A surface that mixes oily side chains with charged and polar ones asks two things of a binder: it must cover the first kind, and it must repay the second for any water it displaces. Such was the site on the probable molybdenum cofactor guanylyltransferase of Candidatus Hakubella thermalkaliphila, where aliphatic and aromatic residues lay among arginines, amides and a histidine.

The target sequence was: MAKSKRKHQVTGIILAGGSSTRIGKNKAFLQLGSRLVIEHTISRVVEVVDDLLLVANNVEEYRDLRVEPMKLVQDVIPYRGPLGGILSGLEISTTPINLIVACDMPFLNPLLLNFLLRQIHGYDAVIPMTEAGPEPLHAVYTKSCLPAIRESMSQDETRIISFFNQVKIRYVGQENLQIYDPENFSLFNINTLEDLERAREILGRIQEGIP

The starting minibinder, 71 residues long, was: MKTPQDYLDEARELFEAGGGNMTMERIFELADLANDAFAVTLDDGSYRESGERAIDEIDALIEEAAKIRKQ

Folding the sequences together gives this model.
């Protein structure tokens, strides 16, 4: 990876601590075309960040991924759900601005991600809001969220949204998401084998250059 | 070295020349360039505010262009 000449301002944080019980395997390692699902996700994130962290419950599972300069972060509070992973990543990150995504989002759209990153000034977080609700694992967070996250975890909260009323959030609605990502591929994630089949269809369209 | 304002000026010229028909790819690029310039050149508070406003204005031009293209 070529080093950026700008000051290190943005860390990508990929959360890999999810359950894979529905498929019986770690879905990050499912094959999608010539690469693994997580490799697609990583390749999209590195286009828009200066540093990269992967947060996992067991970092040994990921040791063979050959992505430099990605750092593996042990989730220090495993099994507390995604909020614990966000806390672990933000605490280790050395940059004020952090892009946080799930590891199973192989079609992250760099144009949309860059838009979300540009929206952060004056806010603690930038979070997409769709008809299905907020998308907190496709979002931008600053380290200023840490006190609120710690407070929520001290009260046994596990839901990511539990700290949202304590910080200044910019919500990005569907109309803006659609400008950058009209087919909504950026928010697509893989939970089932049916999703994997859909992902293969999407990959085929992208490789053929169909918008 | 260009500033966020320089990229806004270029975005305005592009928008005026093409109206809503300009290549969206180029104005997306100008927004990213403005944000990168902002990240490199943070030195005093008045400059910060003008840089933030320049980024916001480029993004507003993007929204306007997208509305025109939907028509």
């Amino acid at each position: 990876m070529a080093k950026s000449k700008r000051k290190h301002q943005v860390t990508g944080i990929i959360l890999a601590g999810g359950s894979s019980t529905r498929i019986g395997k770690n879905k990050a390692f499912l094959q999608l075309g010539s690469r693994l699902v997580i490799e697609h996700t990583i390749s999209r994130v590195v286009e828009v960040v200066d540093d990269l962290l992967l947060v996992a419950n067991n970092v040994e599972e990921y040791r063979d991924l050959r992505v430099e300069p990605m750092k593996l972060v042990q989730d220090v509070i495993p099994y507390r759900g995604p909020l614990g992973g966000i806390l672990s990543g933000l605490e280790i990150s050395t940059t004020p601005i952090n892009l946080i995504v799930a590891c199973d989002m192989p079609f992250l759209n760099p144009l949309l991600l860059n838009f979300l990153l540009r929206q952060i000034h004056g806010y603690d977080a930038v979070i997409p809001m769709t008809e299905a609700g907020p998308e907190p694992l496709h979002a931008v967070y600053t380290k200023s969220c840490l006190p609120a996250i710690r407070e929520s975890m001290s009260q046994d909260e596990t839901r990511i949204i539990s700290f949202f009323n304590q910080v200044k959030i910019r919500y990005v609605g569907q109309e803006n998401l659609q400008i950058y990502d009209p087919e909504n591929f950026s928010l697509f994630n893989i939970n089932t084998l049916e999703d994997l089949e859909r992902a293969r269809e999407i990959l085929g369209r992208i490789q053929e250059g169909i918008p | 070295m260009k500033t966020p304002q320089d990229y806004l000026d270029e975005a305005r010229e592009l928008f005026e020349a093409g109206g809503g028909n300009m290549t969206m790819e180029r104005i997306f690029e100008l927004a990213d360039l403005a944000n990168d310039a902002f990240a490199v050149t943070l030195d005093d508070g008045s400059y910060r505010e003008s840089g933030e406003r320049a980024i916001d204005e480029i993004d507003a031009l993007i929204e306007e262009a997208a509305k025109i293209r939907k028509q």

Every structure and effect described here was computed, by comparing predicted interfaces, and none was measured.

The first design swapped Ile62 to Val in the binder's third helix, where the isoleucine had only grazed the target's Arg118, Ile179 and Tyr180. Upon this swap, the complex was predicted to form far less readily than with the starting binder. The variant could not be placed reliably on the target. Valine is shorter by one carbon and may have left a gap, although such faint contacts hardly explained so large a loss.

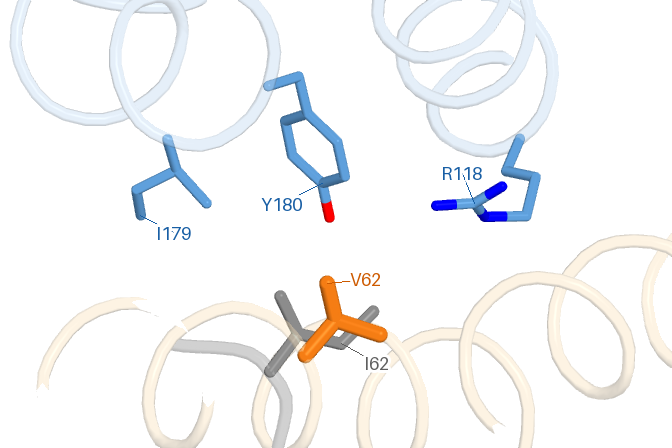
Ile62 to Val beside the target's Arg118, Ile179 and Tyr180, with the old side chain in gray, the new one in orange and target residues in blue. Here and below, any dashes link polar atoms that lie close in one sampled model; the text goes by what most predictions agree on, which may be fewer bonds.

Again from the starting binder, Phe28 to Trp enlarged a ring in the second helix that had rested against the target's Leu111, Ile179 and Tyr180. In predicted binding, the variant was impaired. No dependable arrangement of the complex emerged, which suggested that the broader indole fitted this hydrophobic patch less well than a phenyl ring.

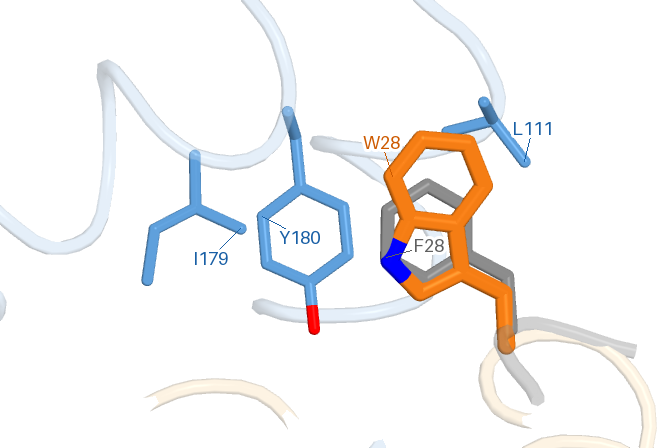
Phe28 to Trp, with the target's Leu111, Ile179 and Tyr180.

Gly20 to Lys altered a binder loop residue that had no lasting contact with the target. In this variant, the binder's modelled hold was stronger, and it became the best design so far. The lysine made no steady contact either, so the interface offered no explanation. A less flexible loop or the added positive charge may have helped indirectly.

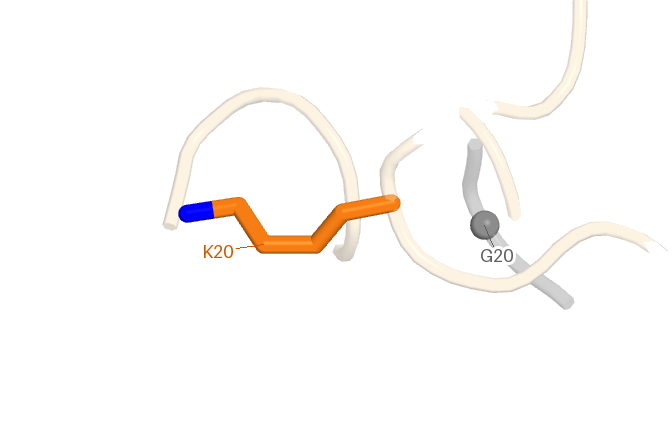
Gly20 to Lys, with no target residue near enough to be drawn.

On that background came Ala39 to Met, in the second helix, where the alanine had lain against the target's Arg6. Following the swap, predicted binding was enhanced, and Met39 was carried forward. The methionine kept the Arg6 contact and also reached the target's Gln9 and Val10, while the binder's Phe38 gained contact with the target's His121. A long, pliable side chain probably covered surface that a methyl group could not reach.

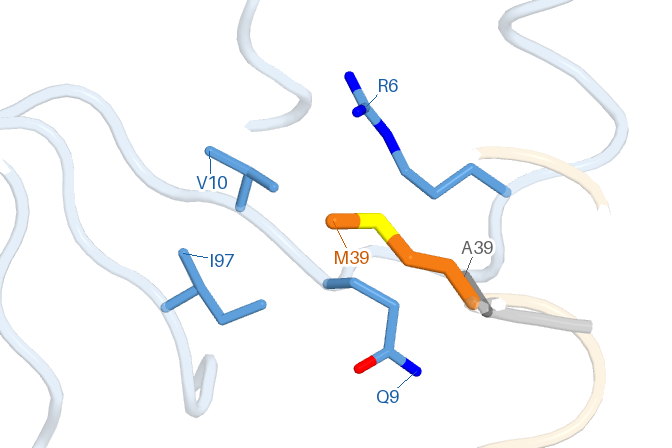
Ala39 to Met, with the target's Arg6, Gln9, Val10 and Ile97.

The next design combined Ala31 to Ser and Asp32 to Asn in the second helix. Ala31 had leaned on the target's Arg118, while Asp32 had formed a salt bridge with that arginine and touched the target's Asn114. Carrying both swaps, the binder formed a predicted interaction far stronger than that of the best design so far, and took its place.

The new residues themselves touched little: Ser31 brushed the target's Leu111, Arg118 and Tyr180, and Asn32 brushed only Leu111. The binder, however, had shifted. Its Ala34 now met the target's Arg118, its Asn35 moved from Arg118 to Asn114, and its Phe38 reached Leu117, while its Phe28 left Ile179 and Tyr180. Giving up a salt bridge may have freed the helix to settle more favorably, but neither swap could be credited alone.

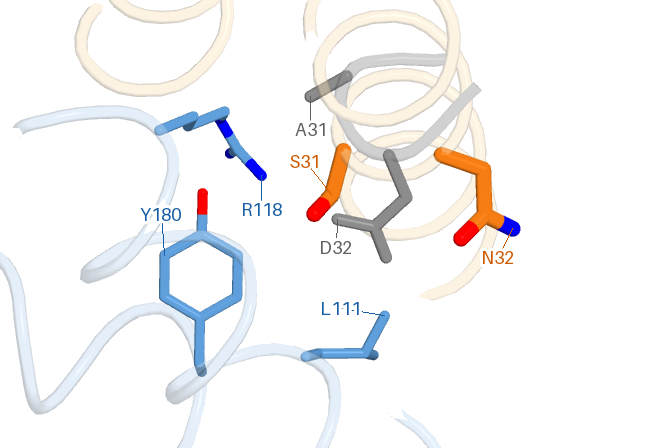
Ala31 to Ser and Asp32 to Asn, with the old binder laid onto the new pose beside the target's Leu111, Arg118 and Tyr180.

Glu63 to Ala trimmed a third-helix side chain that had skimmed the target's Asn176 and Ile179. For this variant, binding was expected to persist about unchanged, and the swap was not kept. Alanine retained only a light touch on Ile179, so the carboxylate had apparently contributed little.

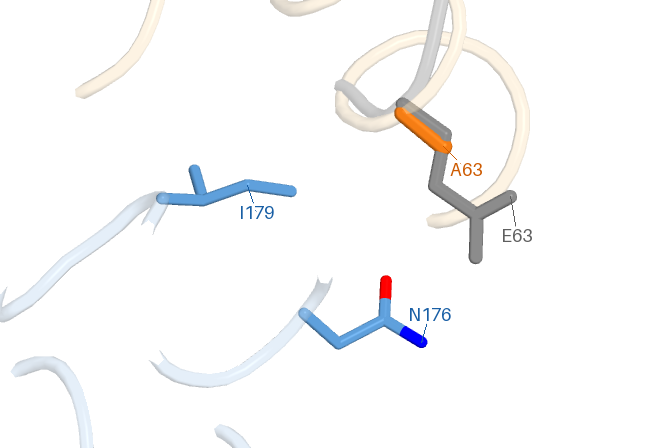
Glu63 to Ala, with the target's Asn176 and Ile179.

Glu52 to Trp replaced a third-helix residue that had sat against the target's His121. Upon this swap, the modelled complex formed far less readily than with the best design so far. The variant found no well-defined position on the target. Tryptophan can stack on histidine, but here its bulk, or the loss of a negative charge near a basic surface, presumably outweighed any such benefit.

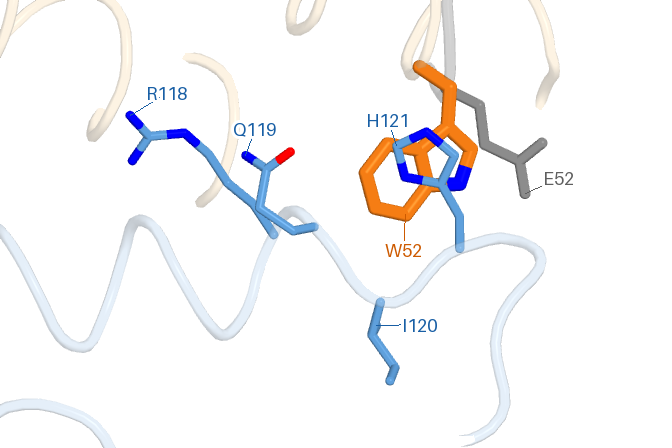
Glu52 to Trp, laid onto the earlier design's pose, with the target's Arg118, Gln119, Ile120 and His121.

Met24 to Ile changed a second-helix residue in glancing contact with the target's Ile179. In terms of predicted binding, the variant was severely impaired. Its placement was uncertain, and the slight original contact did not account for the loss. Isoleucine branches next to the backbone and may have suited this stretch of helix less well than the flexible methionine.

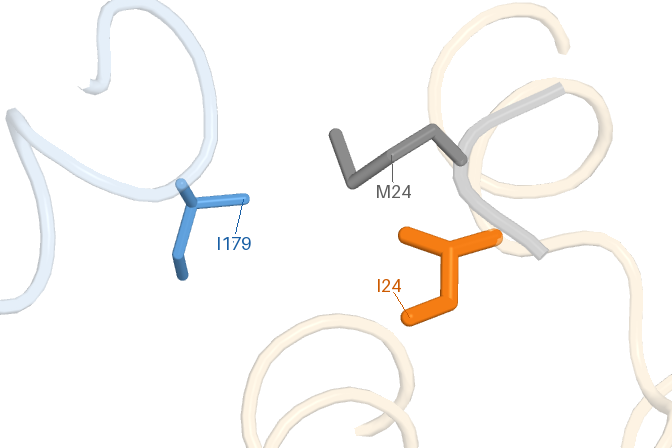
Met24 to Ile, laid onto the earlier design's pose, with the target's Ile179.

Glu63 to Arg reversed the charge of the binder residue that lightly touched the target's Asn176 and Ile179. In this variant, the computed hold on the target was essentially unchanged, and glutamate stayed. Arginine grazed the same residues. With acidic, basic and small neutral side chains all faring alike, the position appeared to lie on a tolerant rim of the interface.

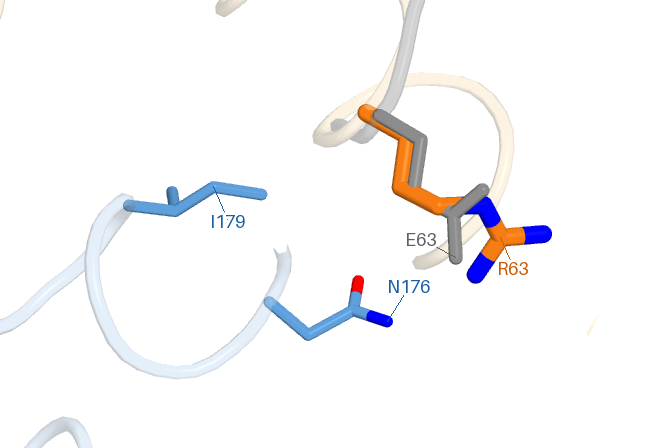
Glu63 to Arg, with the target's Asn176 and Ile179.

Asp59 to Val removed a third-helix carboxylate. The aspartate had nestled against the target's Phe115 and Arg118, with a salt bridge to that arginine and a hydrogen bond to Gln119. Following the swap, predicted binding was greatly reduced, and no trustworthy binding geometry remained. Valine could supply neither polar interaction, and probably left the target's charged and amide groups facing bare hydrocarbon.

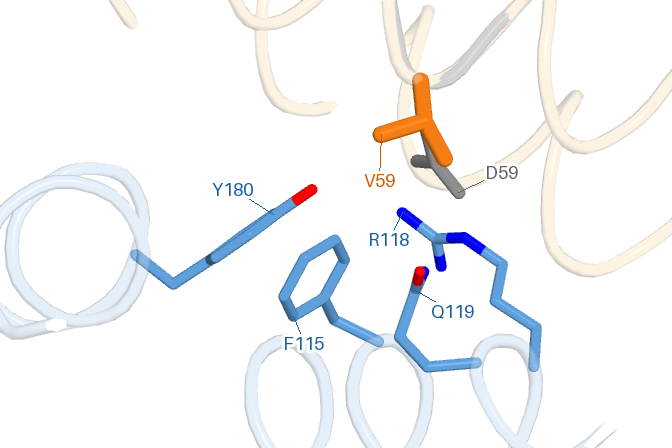
Asp59 to Val, laid onto the earlier design's pose, with the target's Phe115, Arg118, Gln119 and Tyr180.

Ser31 to Tyr put a large ring where the binder's serine had just reached the target's Leu111, Arg118 and Tyr180. Carrying it, the binder formed a predicted interaction far weaker than that of the best design so far. The tyrosine pressed against those same residues and hydrogen-bonded to the backbone of Leu111. The binder's Met39 also regained the target's Arg6, and its Asp56 formed a salt bridge with the target's Arg170.

Against these gains, the binder's Asn35 lost the target's Asn114, its Leu42 lost Ile97, and its Asp43 lost a salt bridge to Arg6. The ring seemed to act as a wedge, making local contacts at the expense of those farther along the helix.

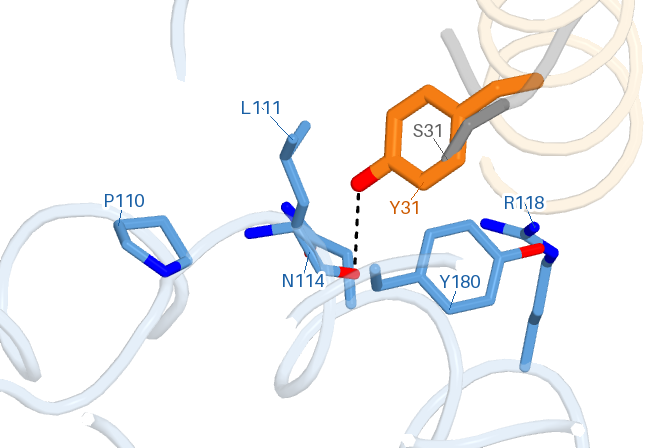
Ser31 to Tyr, with the target's Pro110, Leu111, Asn114, Arg118 and Tyr180.

Another design paired Met24 to Gln with Phe38 to Trp, both in the second helix. Met24 had skimmed the target's Ile179, and Phe38 had lain against its Leu117 and Arg118. For this variant, binding was expected to remain much the same, and neither swap was adopted. Gln24 hydrogen-bonded to the backbone of Ile179, and Trp38 added the target's Val10 to the old ring's contacts. However, the binder's Leu42 again parted from the target's Ile97, and its Asp43 lost the salt bridge to Arg6. Gains and losses may have cancelled, though the separate effects of the swaps remained unknown.

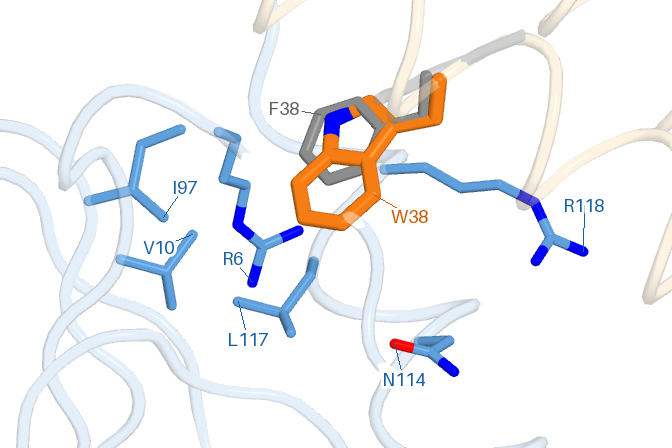
Phe38 to Trp, with the target's Arg6, Val10, Ile97, Asn114, Leu117 and Arg118.

Phe28 to Ile removed a binder ring that, in the best design so far, rested on the target's Leu111. Upon this swap, the complex was predicted to form far less readily. Isoleucine touched the target's Pro110 and Leu111, and the binder moved, bringing its Phe38 against the target's Ile120. Since tryptophan had also fared worse here, albeit in the starting binder, the position seemed to need the size and shape of phenylalanine as well as its hydrophobicity.

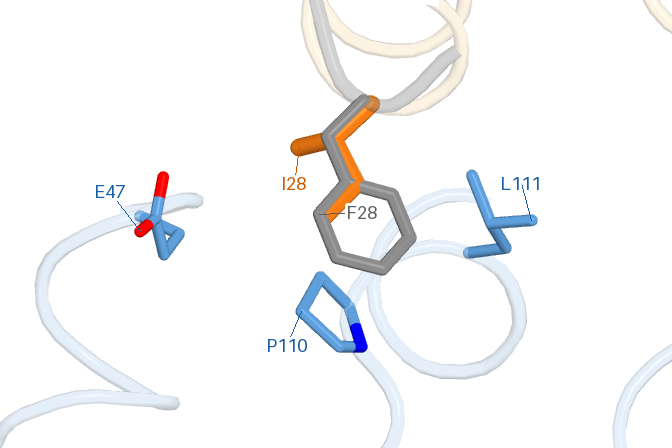
Phe28 to Ile, with the old binder laid onto the new pose beside the target's Glu47, Pro110 and Leu111.

Phe38 to Asn put a short amide in place of the binder ring that covered the target's Leu117 and Arg118. In modelled binding, the variant was heavily impaired, and it could not be positioned with any certainty. Asparagine was probably too small and polar to cover the leucine and the hydrocarbon stem of the arginine.

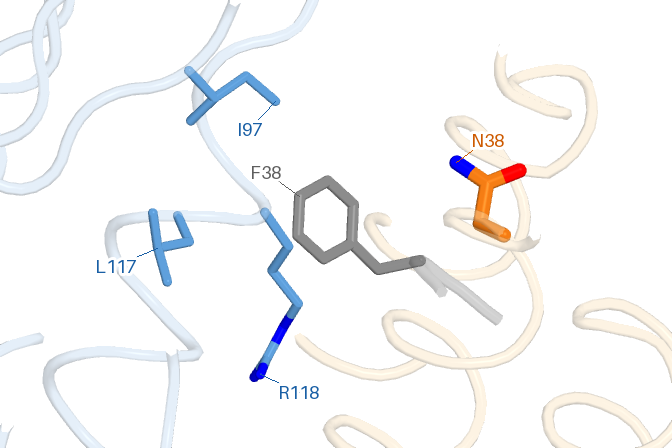
Phe38 to Asn, laid onto the earlier design's pose, with the target's Ile97, Leu117 and Arg118.

Phe38 to Gln replaced the same ring, over the target's Leu117 and Arg118, with a longer amide. In this variant, the binder's predicted hold was far weaker than that of the best design so far, again without a reliable placement. Both amides had fared badly, whereas tryptophan had been tolerated alongside Gln24, which pointed to a need for a broad nonpolar surface.

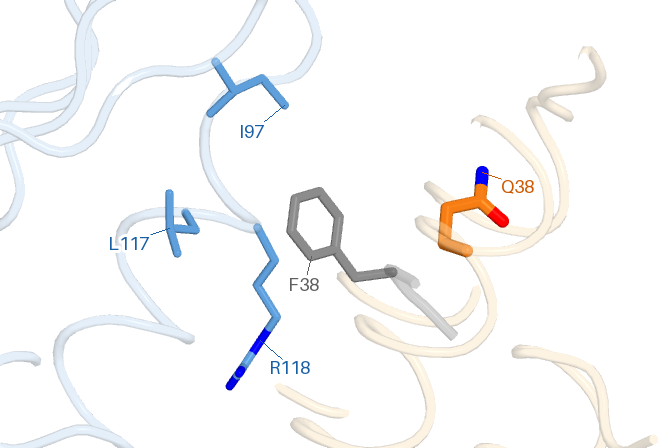
Phe38 to Gln, laid onto the earlier design's pose, with the target's Ile97, Leu117 and Arg118.

The best design overall carried Gly20 to Lys, Ala31 to Ser, Asp32 to Asn and Ala39 to Met. It was predicted to bind far better than the starting binder, through a confidently modelled interface.

Its sequence was: MKTPQDYLDEARELFEAGGKNMTMERIFELSNLANDAFMVTLDDGSYRESGERAIDEIDALIEEAAKIRKQ

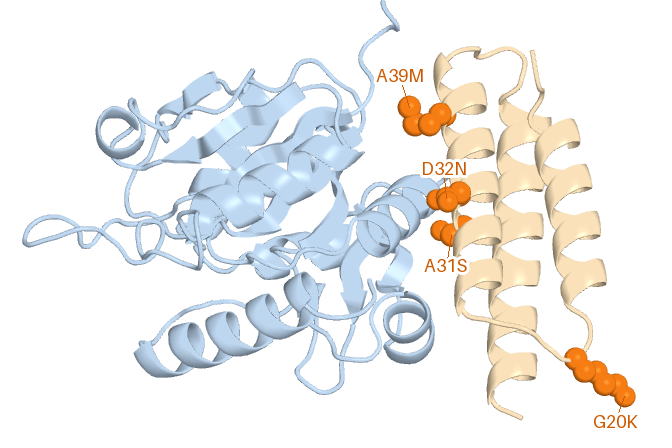
The final complex, with the target in pale blue, the binder in pale orange and the side chains that differ from the start as orange spheres.

The predictions favored a binder whose second and third helices closed around the target's Arg118. The binder's Ala34, Phe38 and Ile55 gave that arginine nonpolar cover, while Asp59 met its charge and hydrogen-bonded to the target's Gln119. Around this center, the binder's Phe28 lay on the target's Leu111, its Phe38 on Leu117, and its Ile62 and Ala66 on Ile179. Its Glu52 and Asp56 engaged the target's His121. Farther out, its Leu42 touched the target's Ile97 and made a backbone hydrogen bond with Gln9, and its Asp43 paired with Arg6.

On the binder, the predictions favored phenylalanine at 28, a small residue at 31, an aromatic ring at 38, glutamate at 52, aspartate at 59 and isoleucine at 62. They also favored the Ser31 and Asn32 pair, Lys20 and Met39, although none of these was a main contact in the final complex, and they left position 63 free to vary. They argued against bulky rings at 31 or 52, amides at 38, isoleucine at 24, tryptophan or isoleucine at 28, and valine at 59 or 62. New contacts brought no predicted gain in the designs that also loosened the grip of the binder's Leu42 and Asp43.